Student: Here is the target, a Helicobacter DUF3240 domain-containing protein: MIMLDVYMRFEIKDNVIDLLLANGYDDFFFIEAKKYAAKNMLLSDEEQVSGRQNYAIIKLYLNDTAAGMLASLIKEEFKDVRVFAVECQPLAFFGM

And the starting antibody Fv: VH: QVQLVESGPGRVKPSQTLSLTCTVSGDPQMTRRYFENWIRQPAGKELEWIGRIDRKGNILYNPSLKSRVTISVDRSKNEFSLTLNSVTAADTAVYFCGRLHPQTFTFYWGQGTLVTVSS VL: AIQMTQSPSTLSASVGDRVTITCRASQDIKDDLAWYQQKPGKAPKLLIYDAFNLESGVPTRFSGSGSGTEFTLTISSLQPDDFASYYCQQQGEPITFGRGTKVEIK

Folding the sequences together gives this model.
């Protein structure tokens, strides 16, 4: 099983979610996050005061074939989205 | 809600062409989100995957059938089709259309239709 | 293509029995295995995907285990509704199925 972690600026989250749903990826978690950033990356007044950027993280669990297809799709459609793949074992794998 | 329904002749003569249509109802965008497949099962025998068409229209066939099979889609009608040439009695089976979930690679199946190859 | 070897071909059991069905893959498929139940004249129904994950609405007496090349479907206490044929599917491409296991009343 692969966990895909998809990191993006919060302002584009709905575009990424729309891409996922339009392509049949309908089982994922959405997480709001703050990313600490260098001073020159802080563009809004809120970011400049806090030292943080508003981020979103989407986590999906898929088989190896599906993970490769989705990662390629995201990289093709979005330049500023980071995708990480993590091999994982659910508790059911250990008979739990 | 969403239904996949196979239609076509129940009987085909040997050496002729078998043609089936799968109609997707209830959600016309299903054929654009999921991979559409054909699977068959001879009576009391194993399931055999025939092929699939992906969201972009790319087709993958079972190598054992590739020389005789054609799959096509008409997205304006939410239909996809199977053509199997030069049929014999060995092609007698229940034919299912099915949608393959792109995240799990598991099937949700149509009702199935029996096709008998006989004189 | 990845071949799936399923055993036994036929299994006789009584209501209340623990039933175990095995599926072997010709190469390592990690946890990419699904199980289906099929009753006569009906389409197969998904039970388990990714070797362990129970499909929504499937009774908890069904469970899956295994990884790599060997997988099992277990029915902890067989019910009258469970007399059916069972198939494994490897969840890659090209898609392949096991030959099936018929669970019959003893």
């Amino acid at each position: 099983m692969i966990m895909l972690d998809v990191y993006m600026r919060f302002e584009i989250k709905d575009n990424v979610i729309d891409l996922l749903l339009a392509n049949g990826y309908d089982d994922f978690f959405f997480i709001e996050a703050k990313k600490y950033a260098a001073k020159n990356m802080l563009l809004s007044d809120e970011e400049q005061v806090s030292g943080r950027q508003n981020y979103a993280i989407i986590k999906l669990y898929l088989n190896d074939t599906a993970a490769g297809m989705l990662a390629s799709l995201i990289k093709e459609e979005f330049k500023d989205v980071r995708v990480f793949a993590v091999e994982c074992q659910p508790l059911a794998f250990f008979g739990m | 809600q969403v239904q996949l329904v196979e239609s076509g002749p129940g009987r085909v003569k040997p050496s002729q062409t078998l043609s089936l249509t799968c109609t997707v109802s209830g959600d016309p965008q299903m054929t654009r989100r999921y991979f559409e497949n054909w699977i068959r099962q001879p009576a009391g025998k194993e399931l055999e995957w025939i092929g699939r068409i992906d969201r972009k229209g790319n087709i993958l066939y079972n190598p054992s059938l590739k020389s005789r099979v054609t799959i096509s889609v008409d997205r304006s009608k939410n239909e996809f089709s199977l053509t199997l040439n030069s049929v014999t009695a060995a092609d007698t089976a229940v034919y299912f259309c099915g949608r393959l979930h792109p995240q799990t690679f598991t099937f949700y199946w149509g009702q199935g239709t029996l096709v008998t190859v006989s004189s | 293509a990845i071949q799936m070897t399923q055993s036994p071909s036929t299994l006789s059991a009584s209501v209340g029995d623990r039933v175990t069905i095995t599926c072997r893959a010709s190469q390592d498929i990690k946890d990419d295995l699904a199980w289906y139940q099929q009753k006569p004249g009906k389409a197969p129904k998904l039970l388990i995907y990714d070797a362990f994950n129970l499909e929504s609405g499937v009774p908890t007496r069904f469970s899956g285990s295994g990884s790599g090349t060997e997988f099992t479907l277990t029915i902890s206490s067989l019910q009258p509704d469970d007399f059916a044929s069972y198939y494994c599917q490897q969840q890659g491409e090209p898609i392949t199925f096991g030959r099936g296991t018929k669970v019959e009343i003893k």

How does it sit?

Tutor: All structures and binding effects here are computed, not measured. Binder residues are marked HC or LC and numbered sequentially along each chain; unmarked residues are the target's. HC Pro102 and HC Gln103 lie against Tyr25, HC Phe105 covers Thr65, Ala66 and Met69, and LC Lys30 forms salt bridges with Asp64 and Glu87.

Student: Do HC histidine 101 to glutamate and LC aspartate 32 to tyrosine improve affinity?

Tutor: No, predicted affinity drops sharply, with no reliable pose. HC His101 grazed Asp26, which may repel glutamate, while tyrosine may crowd Asn63.

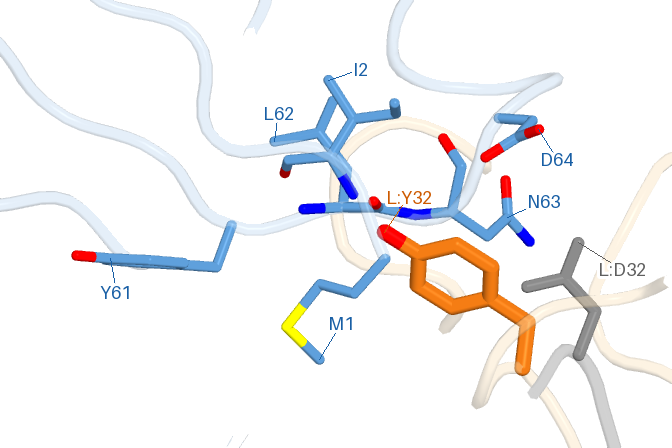
LC aspartate 32 to tyrosine, overlaid on the earlier pose near Asn63 and Asp64, with the old side chain gray, the new orange and target residues blue. In every panel, a dashed line is a polar contact in that particular model; the discussion ignores those that don't recur across predictions.

Student: What would you expect from HC phenylalanine 35 to methionine with HC glutamine 103 to lysine?

Tutor: Probably much weaker binding, and placement becomes uncertain. HC Phe35 touched Met69, and HC Gln103 hydrogen-bonded to the backbone of Asp26, Asp27 and Tyr61. Lysine cannot reproduce an amide's donor and acceptor pairing, though either edit could be responsible.

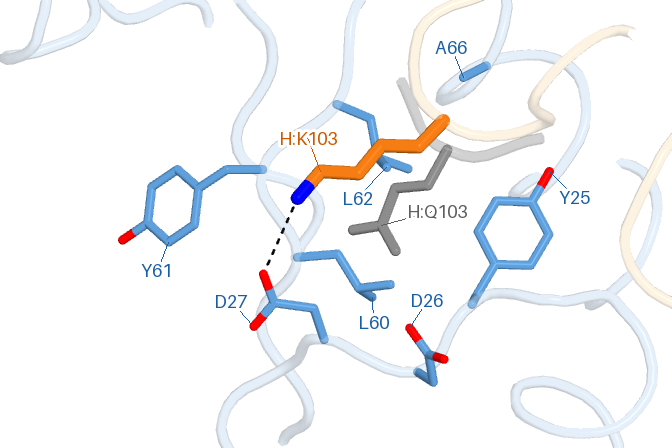
HC glutamine 103 to lysine, near Asp26, Asp27 and Tyr61.

Student: Summarise the consequence of HC phenylalanine 35 to tryptophan with LC aspartate 32 to alanine.

Tutor: Enhanced predicted binding, making this the best design so far. The larger ring still rests on Met69. Alanine gives up most contact with Asn63 but removes a negative charge beside Asp64, plausibly relieving repulsion.

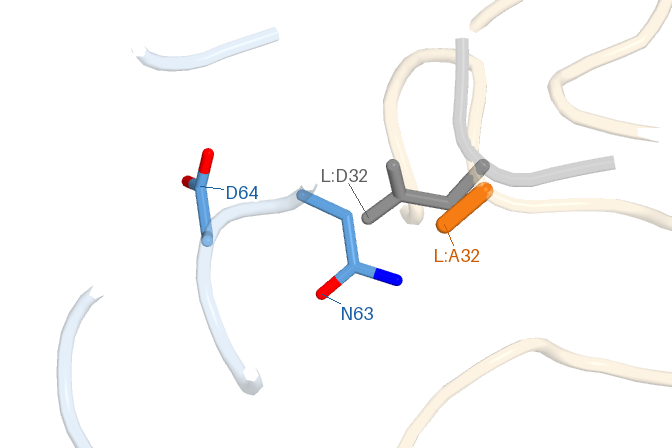
LC aspartate 32 to alanine, beside Asn63 and Asp64.

Student: Do HC arginine 55 to proline and HC lysine 56 to serine undermine that design?

Tutor: Yes, predicted binding weakens. The originals only brushed Ala22, Leu73 and Glu77. Both replacements contact Asn23, but LC Asp50 leaves Met1, so the binder may have shifted.

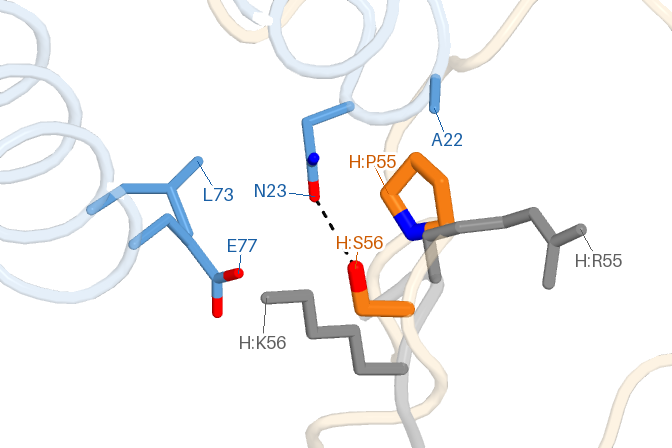
HC arginine 55 to proline and HC lysine 56 to serine, near Ala22, Asn23 and Glu77.

Student: Does affinity improve with HC phenylalanine 105 to alanine and LC glycine 92 to aspartate?

Tutor: No, modelled affinity falls steeply, leaving no dependable pose. LC Gly92 hardly met Thr65, whereas the ring covered Thr65, Ala66 and Met69, a patch alanine is probably too small to fill.

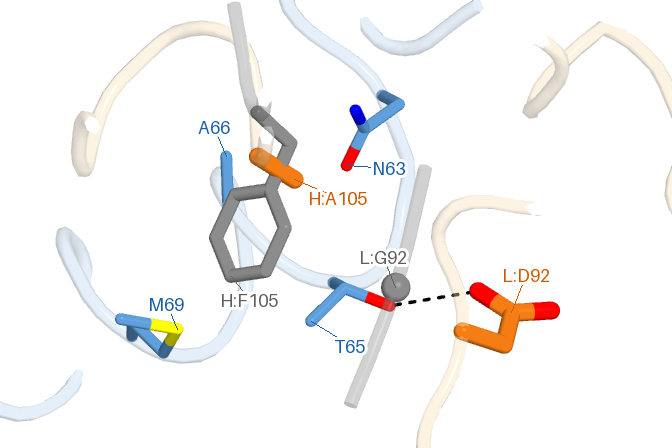
HC phenylalanine 105 to alanine and LC glycine 92 to aspartate, near Thr65, Ala66 and Met69.

Student: What might HC lysine 56 to serine with HC threonine 104 to serine do?

Tutor: Probably nothing, so neither is kept. Faint contacts with Leu73 and Glu77 disappear, and HC Ser104 skims Asn63 as threonine did. Neither original seems to contribute much here.

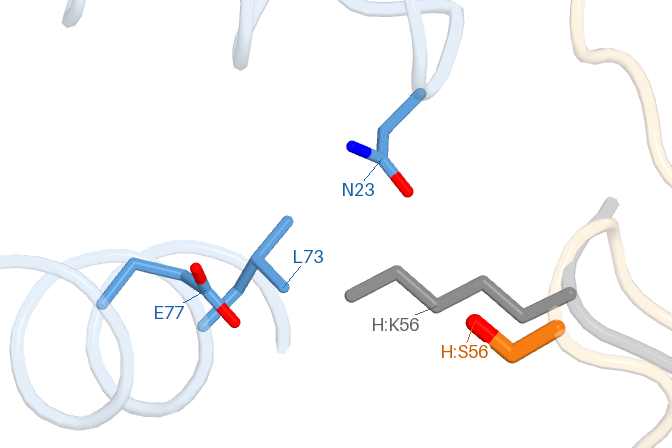
HC lysine 56 to serine, near Asn23, Leu73 and Glu77.

Student: Sum up HC proline 102 to leucine with HC phenylalanine 105 to tryptophan.

Tutor: Reduced predicted binding. Leucine keeps Gly24 and Tyr25, and tryptophan adds Asn63, but the links from HC His101 to Asp26 and LC Lys30 to Asp64 break. Extra bulk may displace these polar pairs.

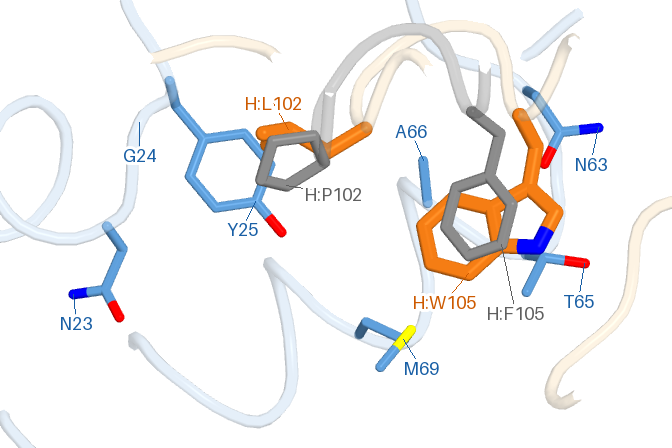
HC proline 102 to leucine and HC phenylalanine 105 to tryptophan, near Tyr25, Asn63 and Met69.

Student: Do HC arginine 55 to proline and LC aspartate 31 to tyrosine undermine the best design so far?

Tutor: No, the variant keeps pace in the predictions, without replacing it. Proline, like arginine, only grazes Ala22. Aspartate brushed Met1 and Pro90; tyrosine hydrogen-bonds to Gln89 and touches Phe93. Lost packing on Asp64 and Met1 elsewhere may offset that.

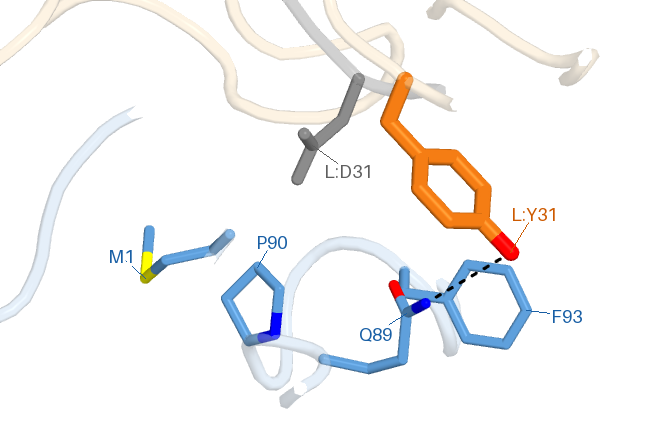
LC aspartate 31 to tyrosine, near Met1, Gln89 and Phe93.

Student: Do HC histidine 101 to aspartate and LC asparagine 53 to threonine raise affinity?

Tutor: No, computed affinity plunges and the pose becomes unreliable. LC Asn53 had no stable contact, but HC His101 hydrogen-bonded to Asp26. Both acids tried there accompany a large loss, suggesting charge repulsion.

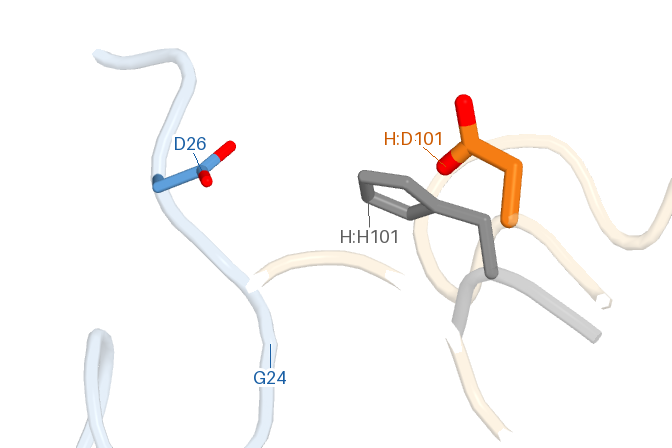
HC histidine 101 to aspartate, beside Gly24 and Asp26.

Student: What do you expect of HC phenylalanine 105 to lysine with LC glycine 92 to proline?

Tutor: Probably far weaker binding, with no convincing placement. Lysine would bring charge onto the ring's largely nonpolar patch, and proline could strain the loop beside Thr65.

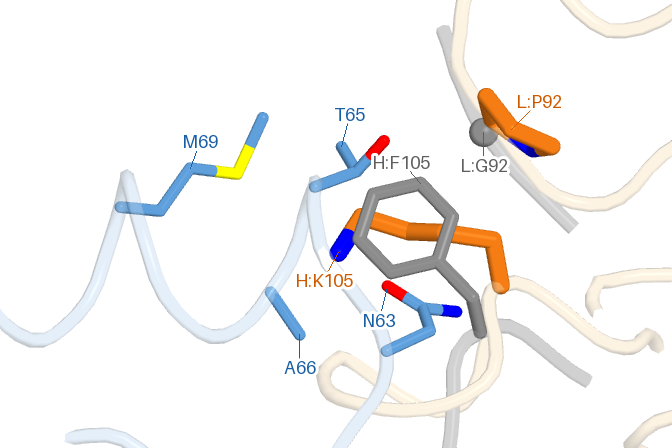
HC phenylalanine 105 to lysine and LC glycine 92 to proline, overlaid on the earlier pose near Thr65 and Met69.

Student: What follows from HC threonine 104 to tyrosine with LC aspartate 31 to glutamate?

Tutor: Enhanced modelled binding, and both edits carry forward. Threonine only skimmed Asn63, while tyrosine lies against Asp27 and hydrogen-bonds to it. Glutamate turns a faint Met1 contact into a hydrogen bond to its backbone. Longer reach may help at both positions.

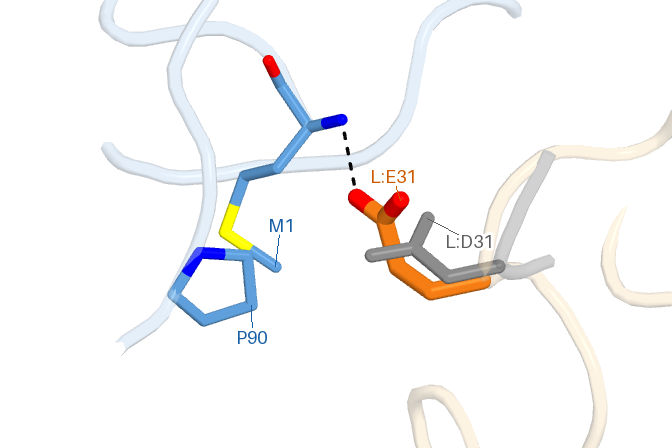
LC aspartate 31 to glutamate, beside Met1 and Pro90.

Student: Do HC arginine 33 to serine and LC glycine 92 to aspartate undermine those gains?

Tutor: No, they are predicted to build on them, and both stay. Serine gives up arginine's packing on Ala22 and Gly24, perhaps making room for HC Tyr34, which now hydrogen-bonds to Asp26. LC Asp92 gains a hydrogen bond to Thr65, so its earlier trial probably suffered from losing HC Phe105.

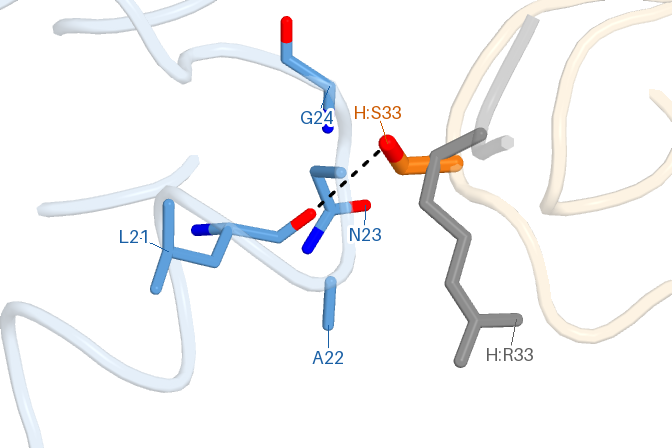
HC arginine 33 to serine, near Ala22, Asn23 and Gly24.

Student: Is affinity improved by HC phenylalanine 105 to methionine with LC glutamate 31 to arginine?

Tutor: No, predicted affinity drops. Methionine keeps Asn63 but loses Thr65 and Ala66. Arginine forfeits the Met1 hydrogen bond and only brushes Asp64 and Glu87, forming no salt bridge.

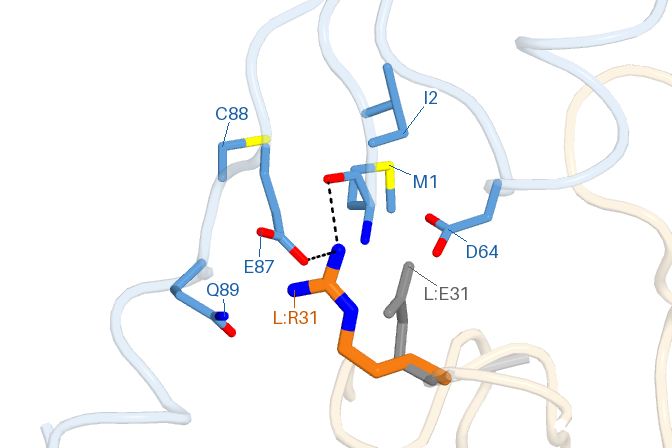
LC glutamate 31 to arginine, with the old binder overlaid on the new pose, near Met1, Asp64 and Glu87.

Student: What would HC asparagine 58 to lysine with HC phenylalanine 105 to tyrosine do?

Tutor: Probably weaken binding. Neither residue at HC 58 makes lasting contact. Tyrosine keeps Ala66 but loses Asn63 and Thr65, suggesting its hydroxyl fits poorly.

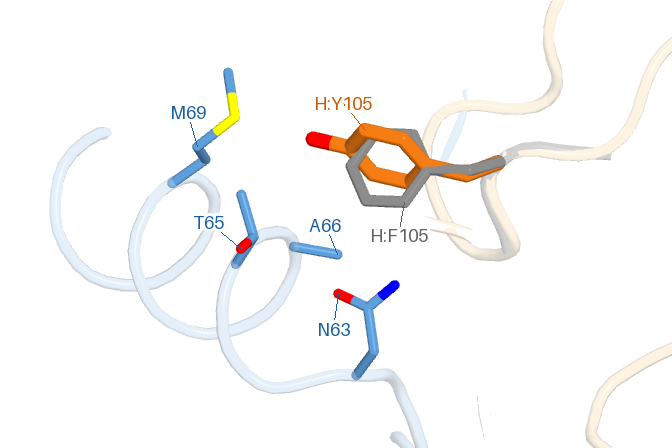
HC phenylalanine 105 to tyrosine, near Asn63, Thr65 and Ala66.

Student: Summarise HC phenylalanine 105 to asparagine with LC phenylalanine 52 to tyrosine.

Tutor: Greatly reduced predicted binding. Asparagine, small and polar, loses all the ring's steady contacts, likely the main cost. LC Tyr52 keeps Ala92 but leaves Pro90.

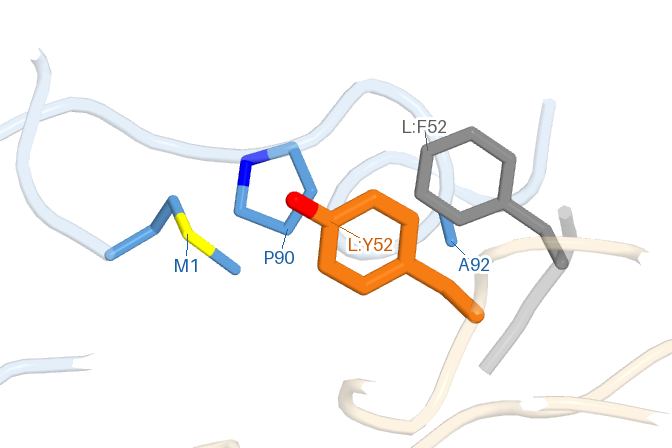
LC phenylalanine 52 to tyrosine, near Pro90 and Ala92.

Student: Which design is best overall?

Tutor: The one combining HC Ser33, HC Trp35, HC Tyr104, LC Glu31, LC Ala32 and LC Asp92. It is predicted to bind far better than the start, with a confidently modelled interface: VH: QVQLVESGPGRVKPSQTLSLTCTVSGDPQMTRSYWENWIRQPAGKELEWIGRIDRKGNILYNPSLKSRVTISVDRSKNEFSLTLNSVTAADTAVYFCGRLHPQYFTFYWGQGTLVTVSS VL: AIQMTQSPSTLSASVGDRVTITCRASQDIKEALAWYQQKPGKAPKLLIYDAFNLESGVPTRFSGSGSGTEFTLTISSLQPDDFASYYCQQQDEPITFGRGTKVEIK

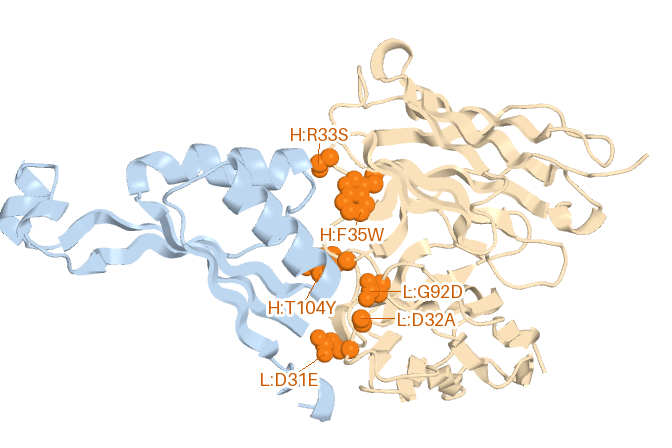
The final complex, target pale blue and binder pale orange, with changed side chains as orange spheres.

Student: What does this target want from a binder?

Tutor: The predictions favor phenylalanine at HC 105 against Asn63, Thr65 and Ala66, and tryptophan at HC 35 on Met69. Around Tyr25, Asp26 and Asp27, they favor compact HC Pro102 and hydrogen-bonding partners: HC Tyr34, HC His101, HC Gln103 and HC Tyr104. LC Lys30 complements Asp64 and Glu87, while LC Glu31 and LC Asp92 bond to Met1 and Thr65. Small side chains appear to suit HC 33 and LC 32.

They disfavor acids facing Asp26 at HC 101 or Asp64 at LC 32, lysine at HC 103, and every replacement tried for HC Phe105. Since all edits came in pairs, each individual preference remains an inference.